What is the target, and how does the starting design sit on it? The target is copper resistance protein NlpE from Hymenobacter, possibly a single domain of it. The binder is a 67-residue helical miniprotein. Every verdict on binding below is computed, read from how a structure prediction model rates the interface, and the structures are predicted too; nothing here is measured.

Target sequence: MSYRLLPAVVLGLGGLLWQLPASAQAPTAAPPAPLPPPTAPPADSSLQCATYAYLSFLIYDAESGPEPIVAEGVGGTLTLHPDGRFEQRLRIGLAPQTTVFERSGAYQLLSGNALRFSYLTKQNQPRTDRGTYRYDARQGALVITIEGFPAGSRSVYTLVAGAGEAAAAPPAK

Starting binder sequence: QKIDLSLLTPETVKKILSLFKIKKKENPGLSEEEIYKSAIAEVFPDKSEKEKKDIFRFGVQYARNFE

Folding the sequences together gives this model.
């Protein structure tokens, strides 16, 4: 009987081993699905490349019933680029306990509204976050659900398209 | 339900992660969930069982962001 805590610890807190078992998860080419023009309000499932502002961060787990834990002081941005890159700056907490998390990497939009974020941790270890998204083009509202630890737990982020890059054509500089 | 993020400072999260590594080595027969809960209980001995459970639920996912 052996419990391998390193894989689950990394998956639960560090995420290092979670990213390593799927060698196919670190391709250099991450061709995104064709993205709509920034000015077109697509059908409700077409995610636009934009900068989104974080509105909420909720955690659900399979063992604690239906009520989530709600983070306070959620802010920052998630930018999705047409070339398949993302930049995240997530702020959590109320002053003076505010913490900012930054990460960047590649994202993939997959069938069935699946998505993946692939990036390097601060220790330069590859990691892939897997989940789903739901997008409402009329409101510019984005909900991202990321699979968590233990199995059946998930993080839910609600975002809204930000000023300057929401659906609008990119500016000619 | 909201969680008190003043409890989950970078220092506190680092302590939980450090204890997890030690406890995993000492207790190879326990699940990772059990070991995390043990580490949280050691860092927060004065918290109720409900508070420690909420710290576990949020803290495991939140700690991913410290990596």
């Amino acid at each position: 009987m052996s419990y391998r805590l390193l894989p689950a610890v990394v998956l639960g807190l560090g995420g290092l081993l979670w990213q390593l078992p799927a060698s196919a998860q670190a391709p250099t080419a991450a061709p995104p699905a064709p993205l709509p023009p920034p000015t077109a309000p697509p059908a409700d499932s077409s995610l636009q490349c934009a900068t989104y502002a974080y509105l909420s961060f909720l955690i659900y787990d399979a063992e604690s019933g239906p009520e989530p834990i709600v983070a306070e002081g959620v802010g920052g941005t998630l930018t999705l680029h047409p070339d398949g890159r993302f930049e995240q700056r997530l702020r959590i907490g109320l002053a003076p306990q505010t913490t900012v998390f930054e990460r960047s990497g590649a994202y993939q939009l997959l069938s069935g509204n699946a998505l993946r974020f692939s990036y390097l941790t601060k220790q330069n270890q590859p990691r892939t976050d897997r989940g789903t998204y739901r997008y409402d083009a009329r409101q510019g509202a984005l909900v991202i659900t990321i699979e968590g630890f233990p199995a059946g737990s998930r993080s839910v982020y609600t975002l809204v398209a930000g000023a300057g890059e929401a659906a609008a054509a990119p500016p000619a500089k | 339900q909201k969680i008190d993020l003043s409890l989950l400072t970078p220092e506190t999260v680092k302590k939980i992660l450090s204890l997890f590594k030690i406890k995993k080595k000492e207790n190879p027969g326990l699940s990772e969930e059990e070991i995390y809960k043990s580490a949280i209980a050691e860092v927060f001995p004065d918290k109720s069982e409900k508070e420690k459970k909420d710290i576990f639920r949020f803290g495991v996912q939140y700690a991913r962001n410290f990596e």

The binder's third helix supplies much of the modelled interface. Its Phe58 packs against target Phe57, Ile59, Ile69 and Ala71, Tyr62 meets Ile92 and Phe101, and Arg57 and Arg64 form salt bridges with Asp61 and Asp129. The binder's N-terminal loop runs past Ile69, Val70 and Glu72, while helix 2 leans on Phe149 and Pro150. Each candidate below changes the template, meaning the best design so far, and replaces it only if it is predicted to bind better.

## Candidate 1: p.Gln61Leu

In the template, Gln61 on helix 3 packs on target Ile59 and Gly148, and its side chain hydrogen-bonds to the backbone of Phe149. Is the effect of p.Gln61Leu on binding to the target increased, decreased or unchanged?

Result: Decreased, by prediction, so the template stays. The model reaches no trustworthy placement for Leu61. A likely reason is that leucine, being nonpolar, cannot replace glutamine's hydrogen bond.

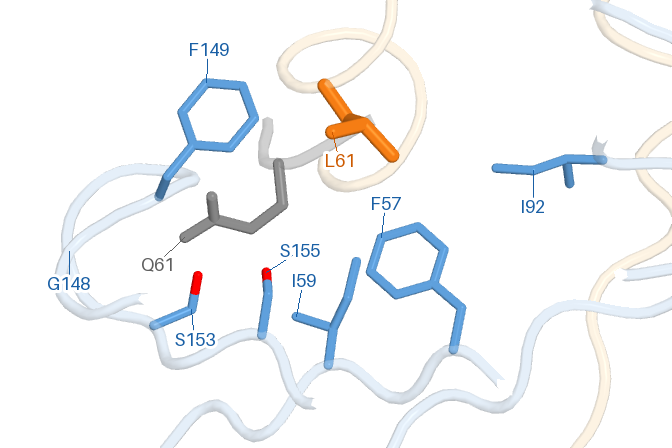
Close-up of p.Gln61Leu, with the old side chain gray, the new one orange and target residues, including Ile59, Gly148 and Phe149, blue. In every panel, a dashed line is a polar contact in that particular model; the text follows the consensus of the predictions, so the two can differ.

## Candidate 2: p.Phe66Ile

Phe66, near the end of helix 3, packs on target Phe101. Does the p.Phe66Ile variant weaken or strengthen the association of the binder with the target?

Result: It is predicted to weaken it, and the template is kept. No reliable contacts can be read for Ile66. Isoleucine is smaller and not aromatic, so it probably makes a poorer partner for Phe101.

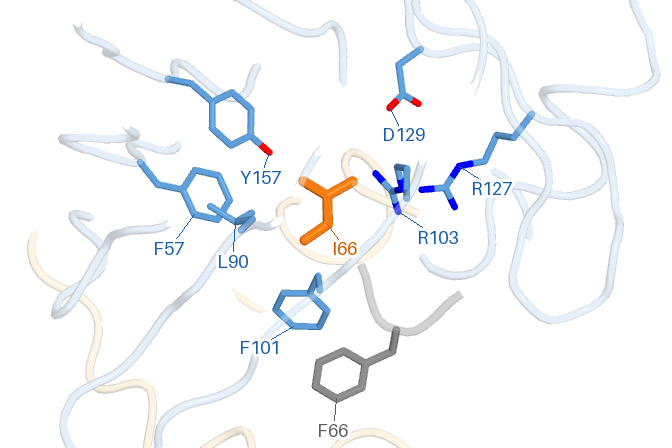
Close-up of p.Phe66Ile, laid onto the earlier design's pose, near target Phe57, Leu90 and Phe101.

## Candidate 3: p.Pro28Gln

Pro28 lies in the loop between helices 1 and 2 and has no lasting contact with the target. If p.Pro28Gln went into the binder, would the complex be more or less stable?

Result: About equally stable, according to the prediction; the template does not change. Gln28 also makes no steady contact, although the modelled pose shifts. The mutation probably matters little because the site lies away from the interface.

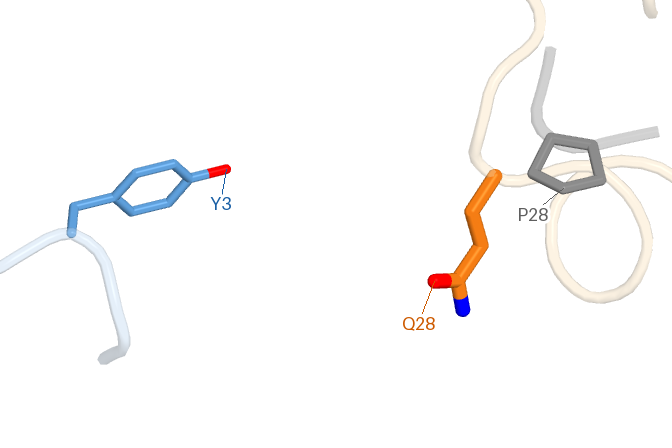
Close-up of p.Pro28Gln, with target Tyr3 drawn.

## Candidate 4: p.Phe56Ser

Phe56 on helix 3 packs on target Pro150. True or false: p.Phe56Ser would cost the binder some of its binding to the target?

Result: True; a loss of binding is predicted, and the template stands. Where Ser56 would sit is too uncertain to interpret. Serine is small and polar, so it likely gives up the hydrophobic contact that phenylalanine offers Pro150.

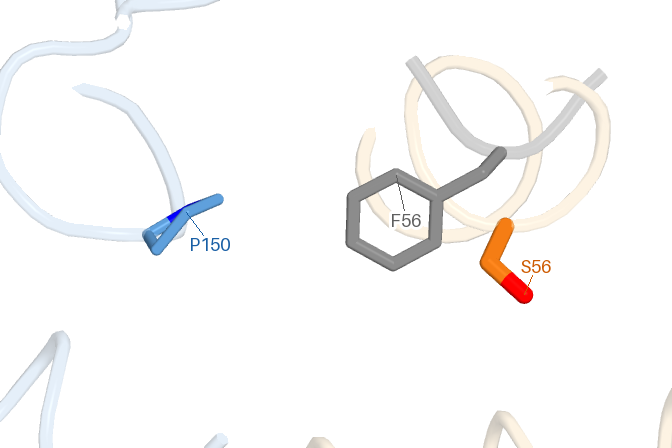
Close-up of p.Phe56Ser beside target Pro150.

## Candidate 5: p.Arg57Glu

Arg57 on helix 3 packs on target Asp61, Ser64 and Ile69, forms a salt bridge with Asp61 and hydrogen-bonds to the backbone of Glu67. How should p.Arg57Glu be classed: binding increased, decreased or unchanged?

Result: Unchanged, as far as the model can tell, so the template remains. Glu57 now sits near the like charges of Asp61 and Glu63, and the binder's Leu5 loses Ile92. The binder's Glu67 gains packing on Arg127 as the pose shifts. Reversing the charge beside two acids would be expected to hurt, and the contacts do not explain why the prediction holds level.

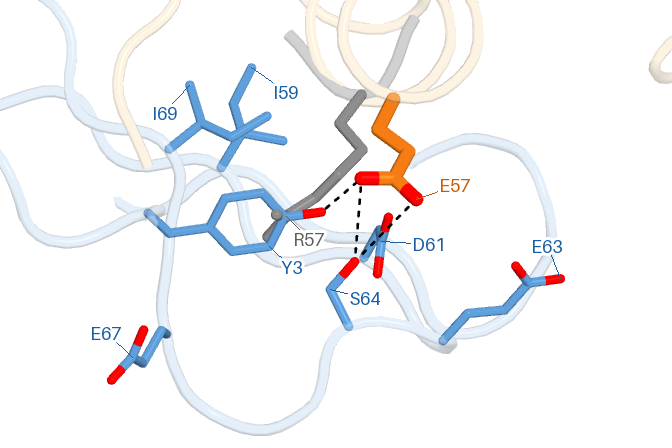
Close-up of p.Arg57Glu near target Asp61, Glu63, Ser64 and Ile69.

## Candidate 6: p.Phe20Asp

Phe20 on helix 1 has no steady contact with the target. Does p.Phe20Asp weaken or strengthen the binder's association with it?

Result: It is predicted to do neither, and the template carries on. Asp20 touches nothing steadily either. The pose shifts, and two contacts elsewhere disappear: binder Leu5 with Ile92 and binder Tyr36 with Phe149. The contacts do not show why those losses leave the prediction level.

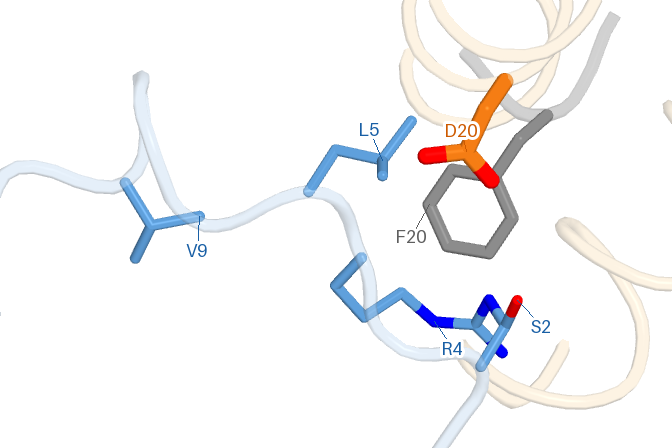
Close-up of p.Phe20Asp, with target Ser2, Arg4, Leu5 and Val9 drawn.

## Candidate 7: p.Gln61Tyr

Position 61 returns, with Gln61 still packing on Ile59 and Gly148 and bonding to the backbone of Phe149. With p.Gln61Tyr in the binder, would the complex be more or less stable?

Result: Less stable, the model predicts, and the template is retained. Tyr61 has no dependable placement. Tyrosine is polar but much bulkier than glutamine, so it may not fit the same spot. Together with leucine's loss, this suggests that glutamine's size and polarity both matter here.

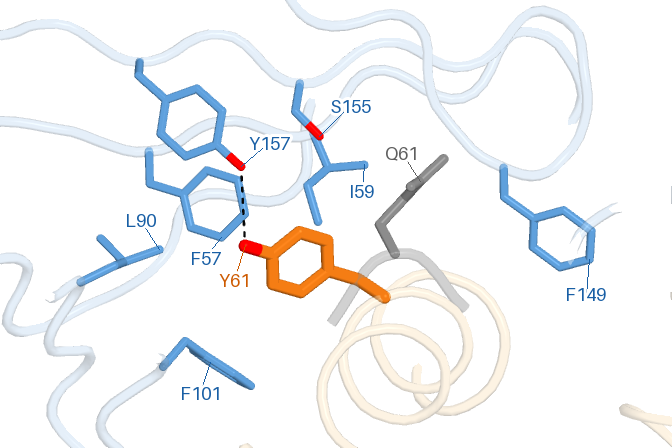
Close-up of p.Gln61Tyr near target Ile59, Phe101 and Phe149.

## Candidate 8: p.Arg64Met

Arg64 on helix 3 forms a salt bridge with target Asp129 and packs on Arg127, whose like charge is close by. Its backbone also hydrogen-bonds to Arg103 and Arg127. True or false: p.Arg64Met would cost the binder some of its binding?

Result: True; binding is predicted to fall, and the template holds its place. Met64 cannot be placed with confidence. Methionine has no charge, so the salt bridge with Asp129 cannot form, which is the probable cost.

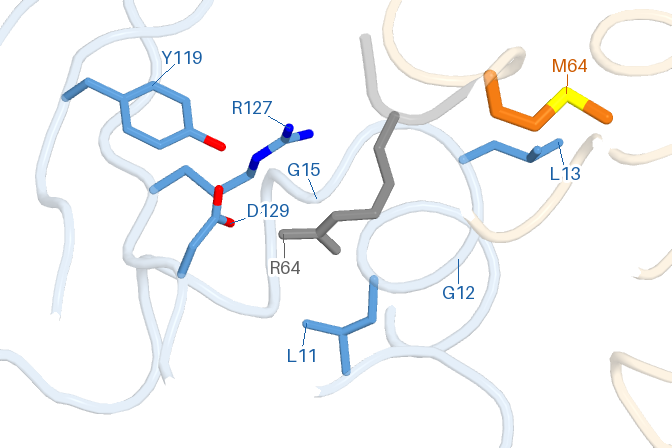
Close-up of p.Arg64Met, laid onto the earlier design's pose, near target Tyr119, Arg127 and Asp129.

## Candidate 9: p.Leu30Tyr

Leu30 is in the loop leading into helix 2, without a steady target contact. Does p.Leu30Tyr leave binding increased, decreased or unchanged?

Result: Unchanged, in the model's estimate; the template is not replaced. Tyr30 finds no steady partner on the target, though the pose shifts. An added aromatic ring probably does little where it has nothing to pack against.

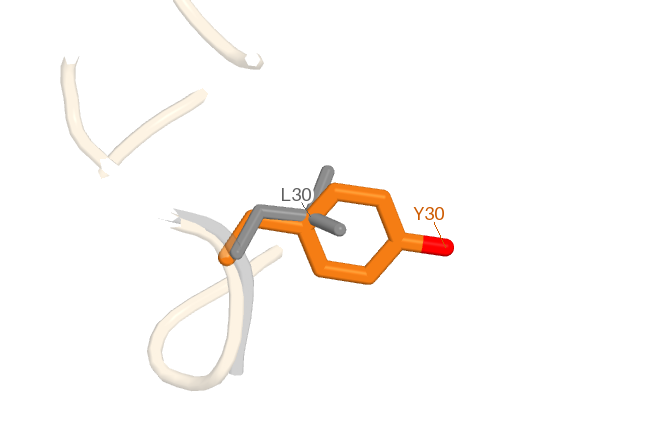
Close-up of p.Leu30Tyr, with the old binder laid onto the new pose and no target residue close enough to be drawn.

## Candidate 10: p.Lys23Arg

Lys23 on helix 1 has no steady contact with the target. Would p.Lys23Arg strengthen the association or weaken it?

Result: Neither is predicted, so the template continues. Arg23 stays free of the target too, even as the pose shifts. The mutation keeps the positive charge, and at a site without contacts little change is to be expected.

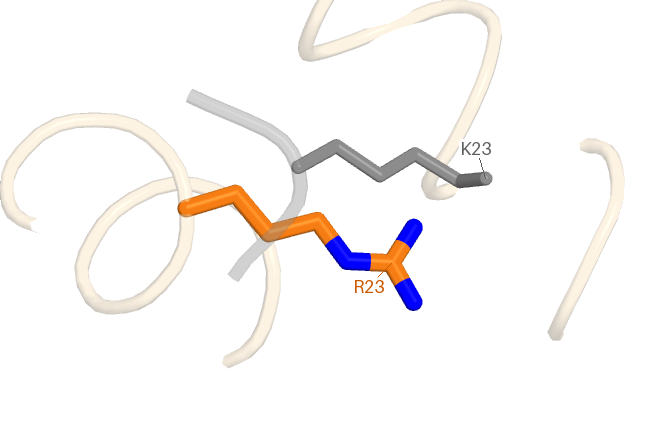
Close-up of p.Lys23Arg, where no target residue is close enough to be drawn.

## Candidate 11: p.Glu67Arg

Glu67 is the binder's last residue, and its backbone hydrogen-bonds to the backbone of target Lys122. If p.Glu67Arg were made, would the complex be more stable or less?

Result: Less stable, by prediction, and the template stays in place. The modelled position of Arg67 is not reliable. The mutation puts a positive charge in a region that holds target Arg103 and Arg127, so repulsion is a plausible cause.

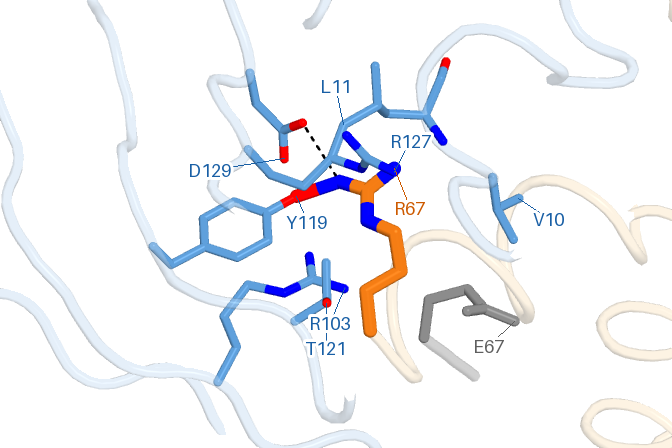
Close-up of p.Glu67Arg near target Arg103, Tyr119, Arg127 and Asp129.

## Candidate 12: p.Lys2Tyr

Lys2, in the N-terminal loop, packs on target Glu72 and forms a salt bridge with it. True or false: p.Lys2Tyr would cost the binder some of its binding?

Result: False; the binder is predicted to gain binding, and this candidate becomes the template. Tyr2 gives up the salt bridge but packs on both Val70 and Glu72. As the pose shifts, the binder's Glu33 also comes to pack on Phe149. Tyrosine's larger nonpolar surface probably suits Val70 better than lysine does.

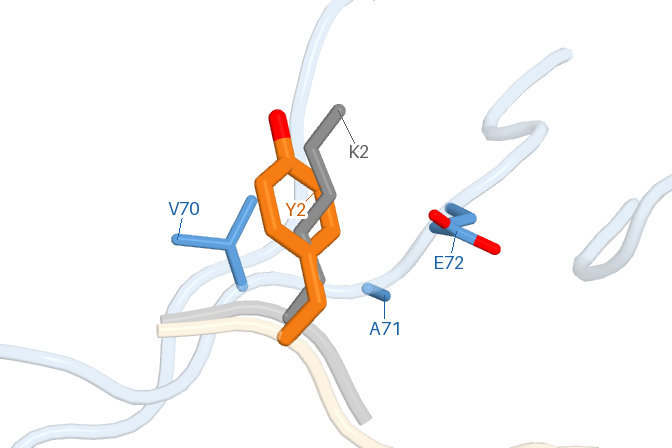
Close-up of p.Lys2Tyr near target Val70, Ala71 and Glu72.

## Candidate 13: p.Asn65Phe

In the new template, which carries Tyr2, Asn65 near the end of helix 3 packs on target Phe101 alone. Is the effect of p.Asn65Phe an increase, a decrease or no change in binding?

Result: Increased, and by a large margin, in the prediction; the template now carries Phe65 as well as Tyr2. Phe65 packs on Phe57, Leu90, Phe101 and Arg103. The binder's Asp54 gains Ile69, while Phe66 loses Thr99 and Glu67 loses its backbone bond to Lys122. The likely reason is that a large aromatic side chain suits this mostly hydrophobic patch far better than a small polar one.

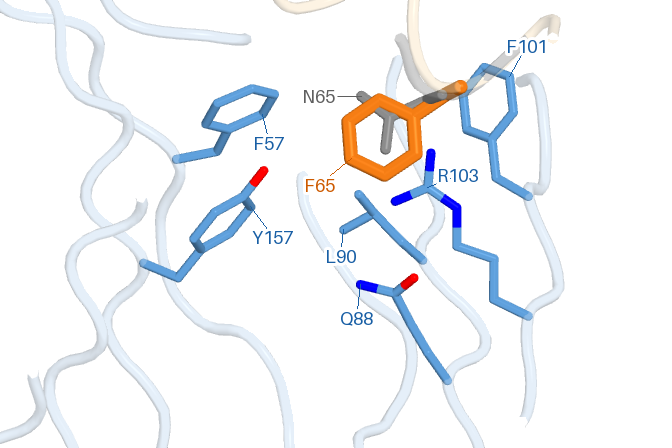
Close-up of p.Asn65Phe near target Phe57, Leu90, Phe101 and Arg103.

## Candidate 14: p.Glu67Gln

In the current template, Glu67 forms a salt bridge with target Arg127. Does p.Glu67Gln weaken or strengthen the association?

Result: It is expected to do neither, so the template is unchanged. Gln67 lacks the charge for the salt bridge, but its backbone hydrogen-bonds to that of Lys122. That bond may make up for the loss.

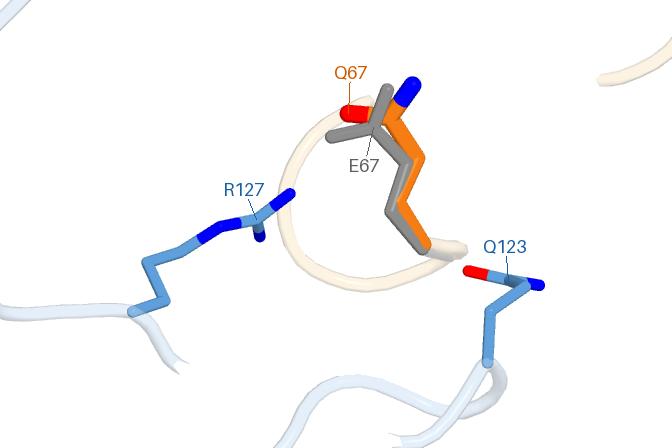
Close-up of p.Glu67Gln near target Gln123 and Arg127.

## Candidate 15: p.Glu33Tyr

Glu33 on helix 2 packs on target Phe149 and Pro150, with the like charge of Glu63 nearby. With p.Glu33Tyr, would the complex be more or less stable?

Result: Far less stable, the model predicts, and the template is kept. Tyr33 hydrogen-bonds to Glu63 and still packs on Pro150, but no longer on Phe149. Elsewhere, binder Phe56 loses Pro150, Phe58 loses Phe57 and Arg64 loses its salt bridge with Asp129, while Glu67 gains packing on Arg127. The bulkier side chain may disturb the fit of helix 3, which would outweigh the local gain.

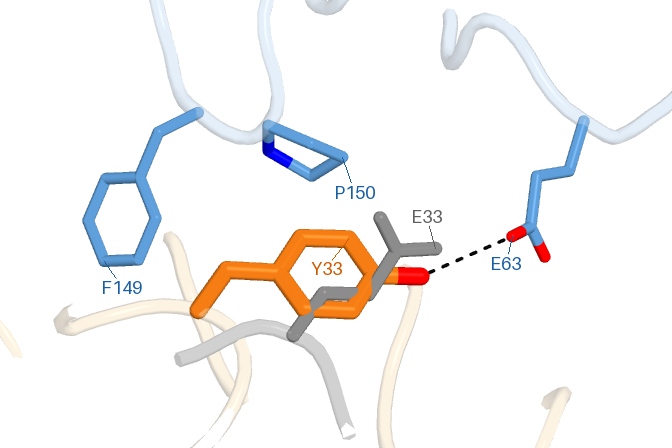
Close-up of p.Glu33Tyr near target Glu63, Phe149 and Pro150.

## Candidate 16: p.Arg64Phe

Arg64 still has its salt bridge with Asp129, its packing on Arg127 and its backbone bonds to Arg103 and Arg127. True or false: p.Arg64Phe would cost the binder some of its binding?

Result: True, and the predicted loss is large; the template stands. Phe64 has no dependable position in the model. Like methionine, phenylalanine carries no charge to pair with Asp129, and its aromatic ring does not appear to compensate.

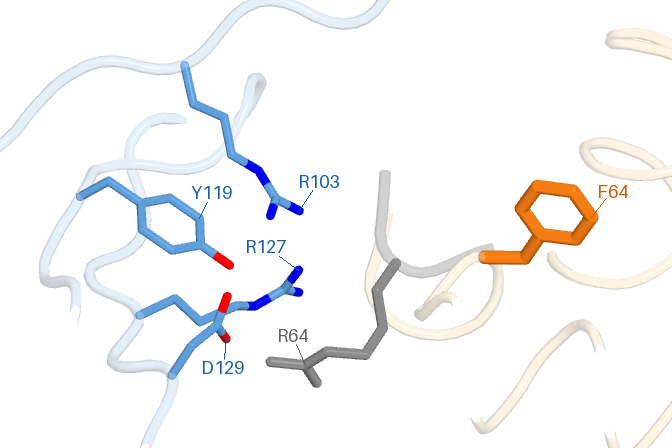
Close-up of p.Arg64Phe, laid onto the earlier design's pose, near target Arg103, Arg127 and Asp129.

## Candidate 17: p.Val60Met

Val60 on helix 3 packs on target Phe149. Does p.Val60Met increase binding, decrease it or leave it unchanged?

Result: Decreased, with a large predicted drop, so the template remains. Met60 still packs on Phe149, and no other contact is seen to change. The contacts therefore do not explain the result, though methionine's longer side chain may fit less well.

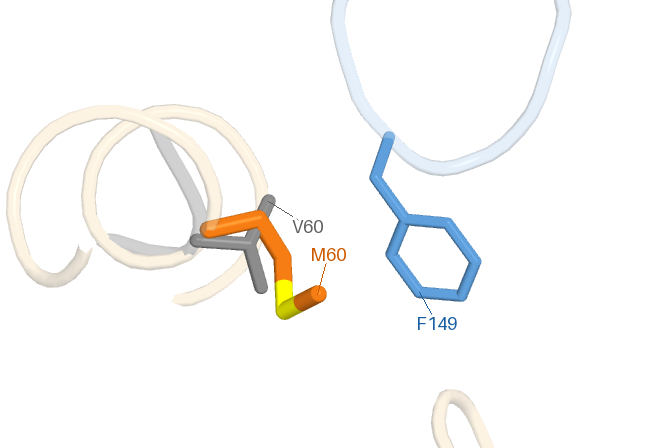
Close-up of p.Val60Met beside target Phe149.

## Candidate 18: p.Phe65Met

Phe65 packs on target Phe57, Leu90, Phe101 and Arg103. Does p.Phe65Met weaken or strengthen the association?

Result: It is predicted to weaken it greatly, and the template is retained. Met65 keeps Phe57, Leu90 and Phe101 and adds Ile92, but loses Arg103. Binder Phe66 gains Thr99, while Asp54 loses Ile69 and Arg64 loses both its packing on Arg127 and its salt bridge with Asp129. Methionine is hydrophobic but not aromatic, so the ring itself probably matters.

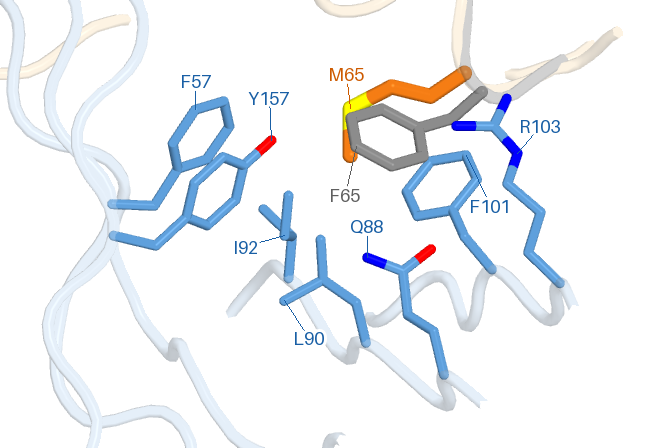
Close-up of p.Phe65Met near target Phe57, Leu90, Ile92, Phe101 and Arg103.

## Which design comes out best?

The best is the starting design with p.Lys2Tyr/p.Asn65Phe, predicted to bind far better than the start.

Final binder sequence: QYIDLSLLTPETVKKILSLFKIKKKENPGLSEEEIYKSAIAEVFPDKSEKEKKDIFRFGVQYARFFE

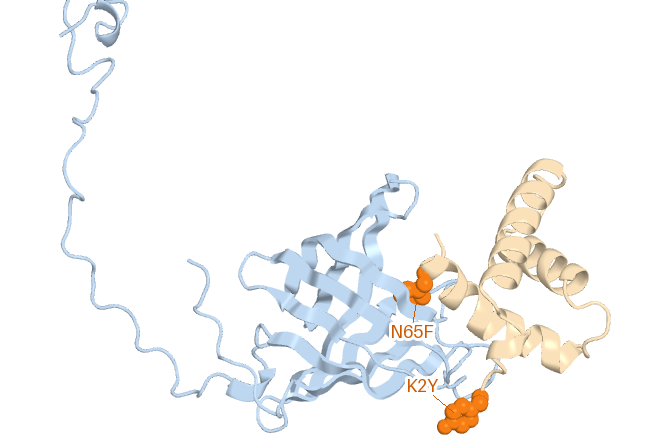
The whole final complex, with the target pale blue, the binder pale orange, and Tyr2 and Phe65 as orange spheres.

## What does this target want from a binder?

The predictions favor a large aromatic residue at position 65, against Phe57, Leu90 and Phe101; asparagine and methionine both fare far worse there. They also favor aromatic residues at 56 and 66, and tyrosine over lysine at 2, beside Val70.

Polar contacts need closer matching. Position 64 favors arginine, which can pair with Asp129, over uncharged methionine or phenylalanine. Position 61 favors glutamine over leucine or tyrosine. At 67, glutamate and glutamine score alike, while arginine, near the target's own arginines, is best avoided. Arg57 looks well placed beside Asp61, yet glutamate is predicted to do as well, so its role stays in doubt.

Beside Phe149 and Pro150, the predictions favor keeping Val60 and Glu33 and avoiding bulkier replacements, even ones that keep or add a local contact. Positions 20, 23, 28 and 30 have no steady target contact, and the single mutation tried at each leaves predicted binding about the same.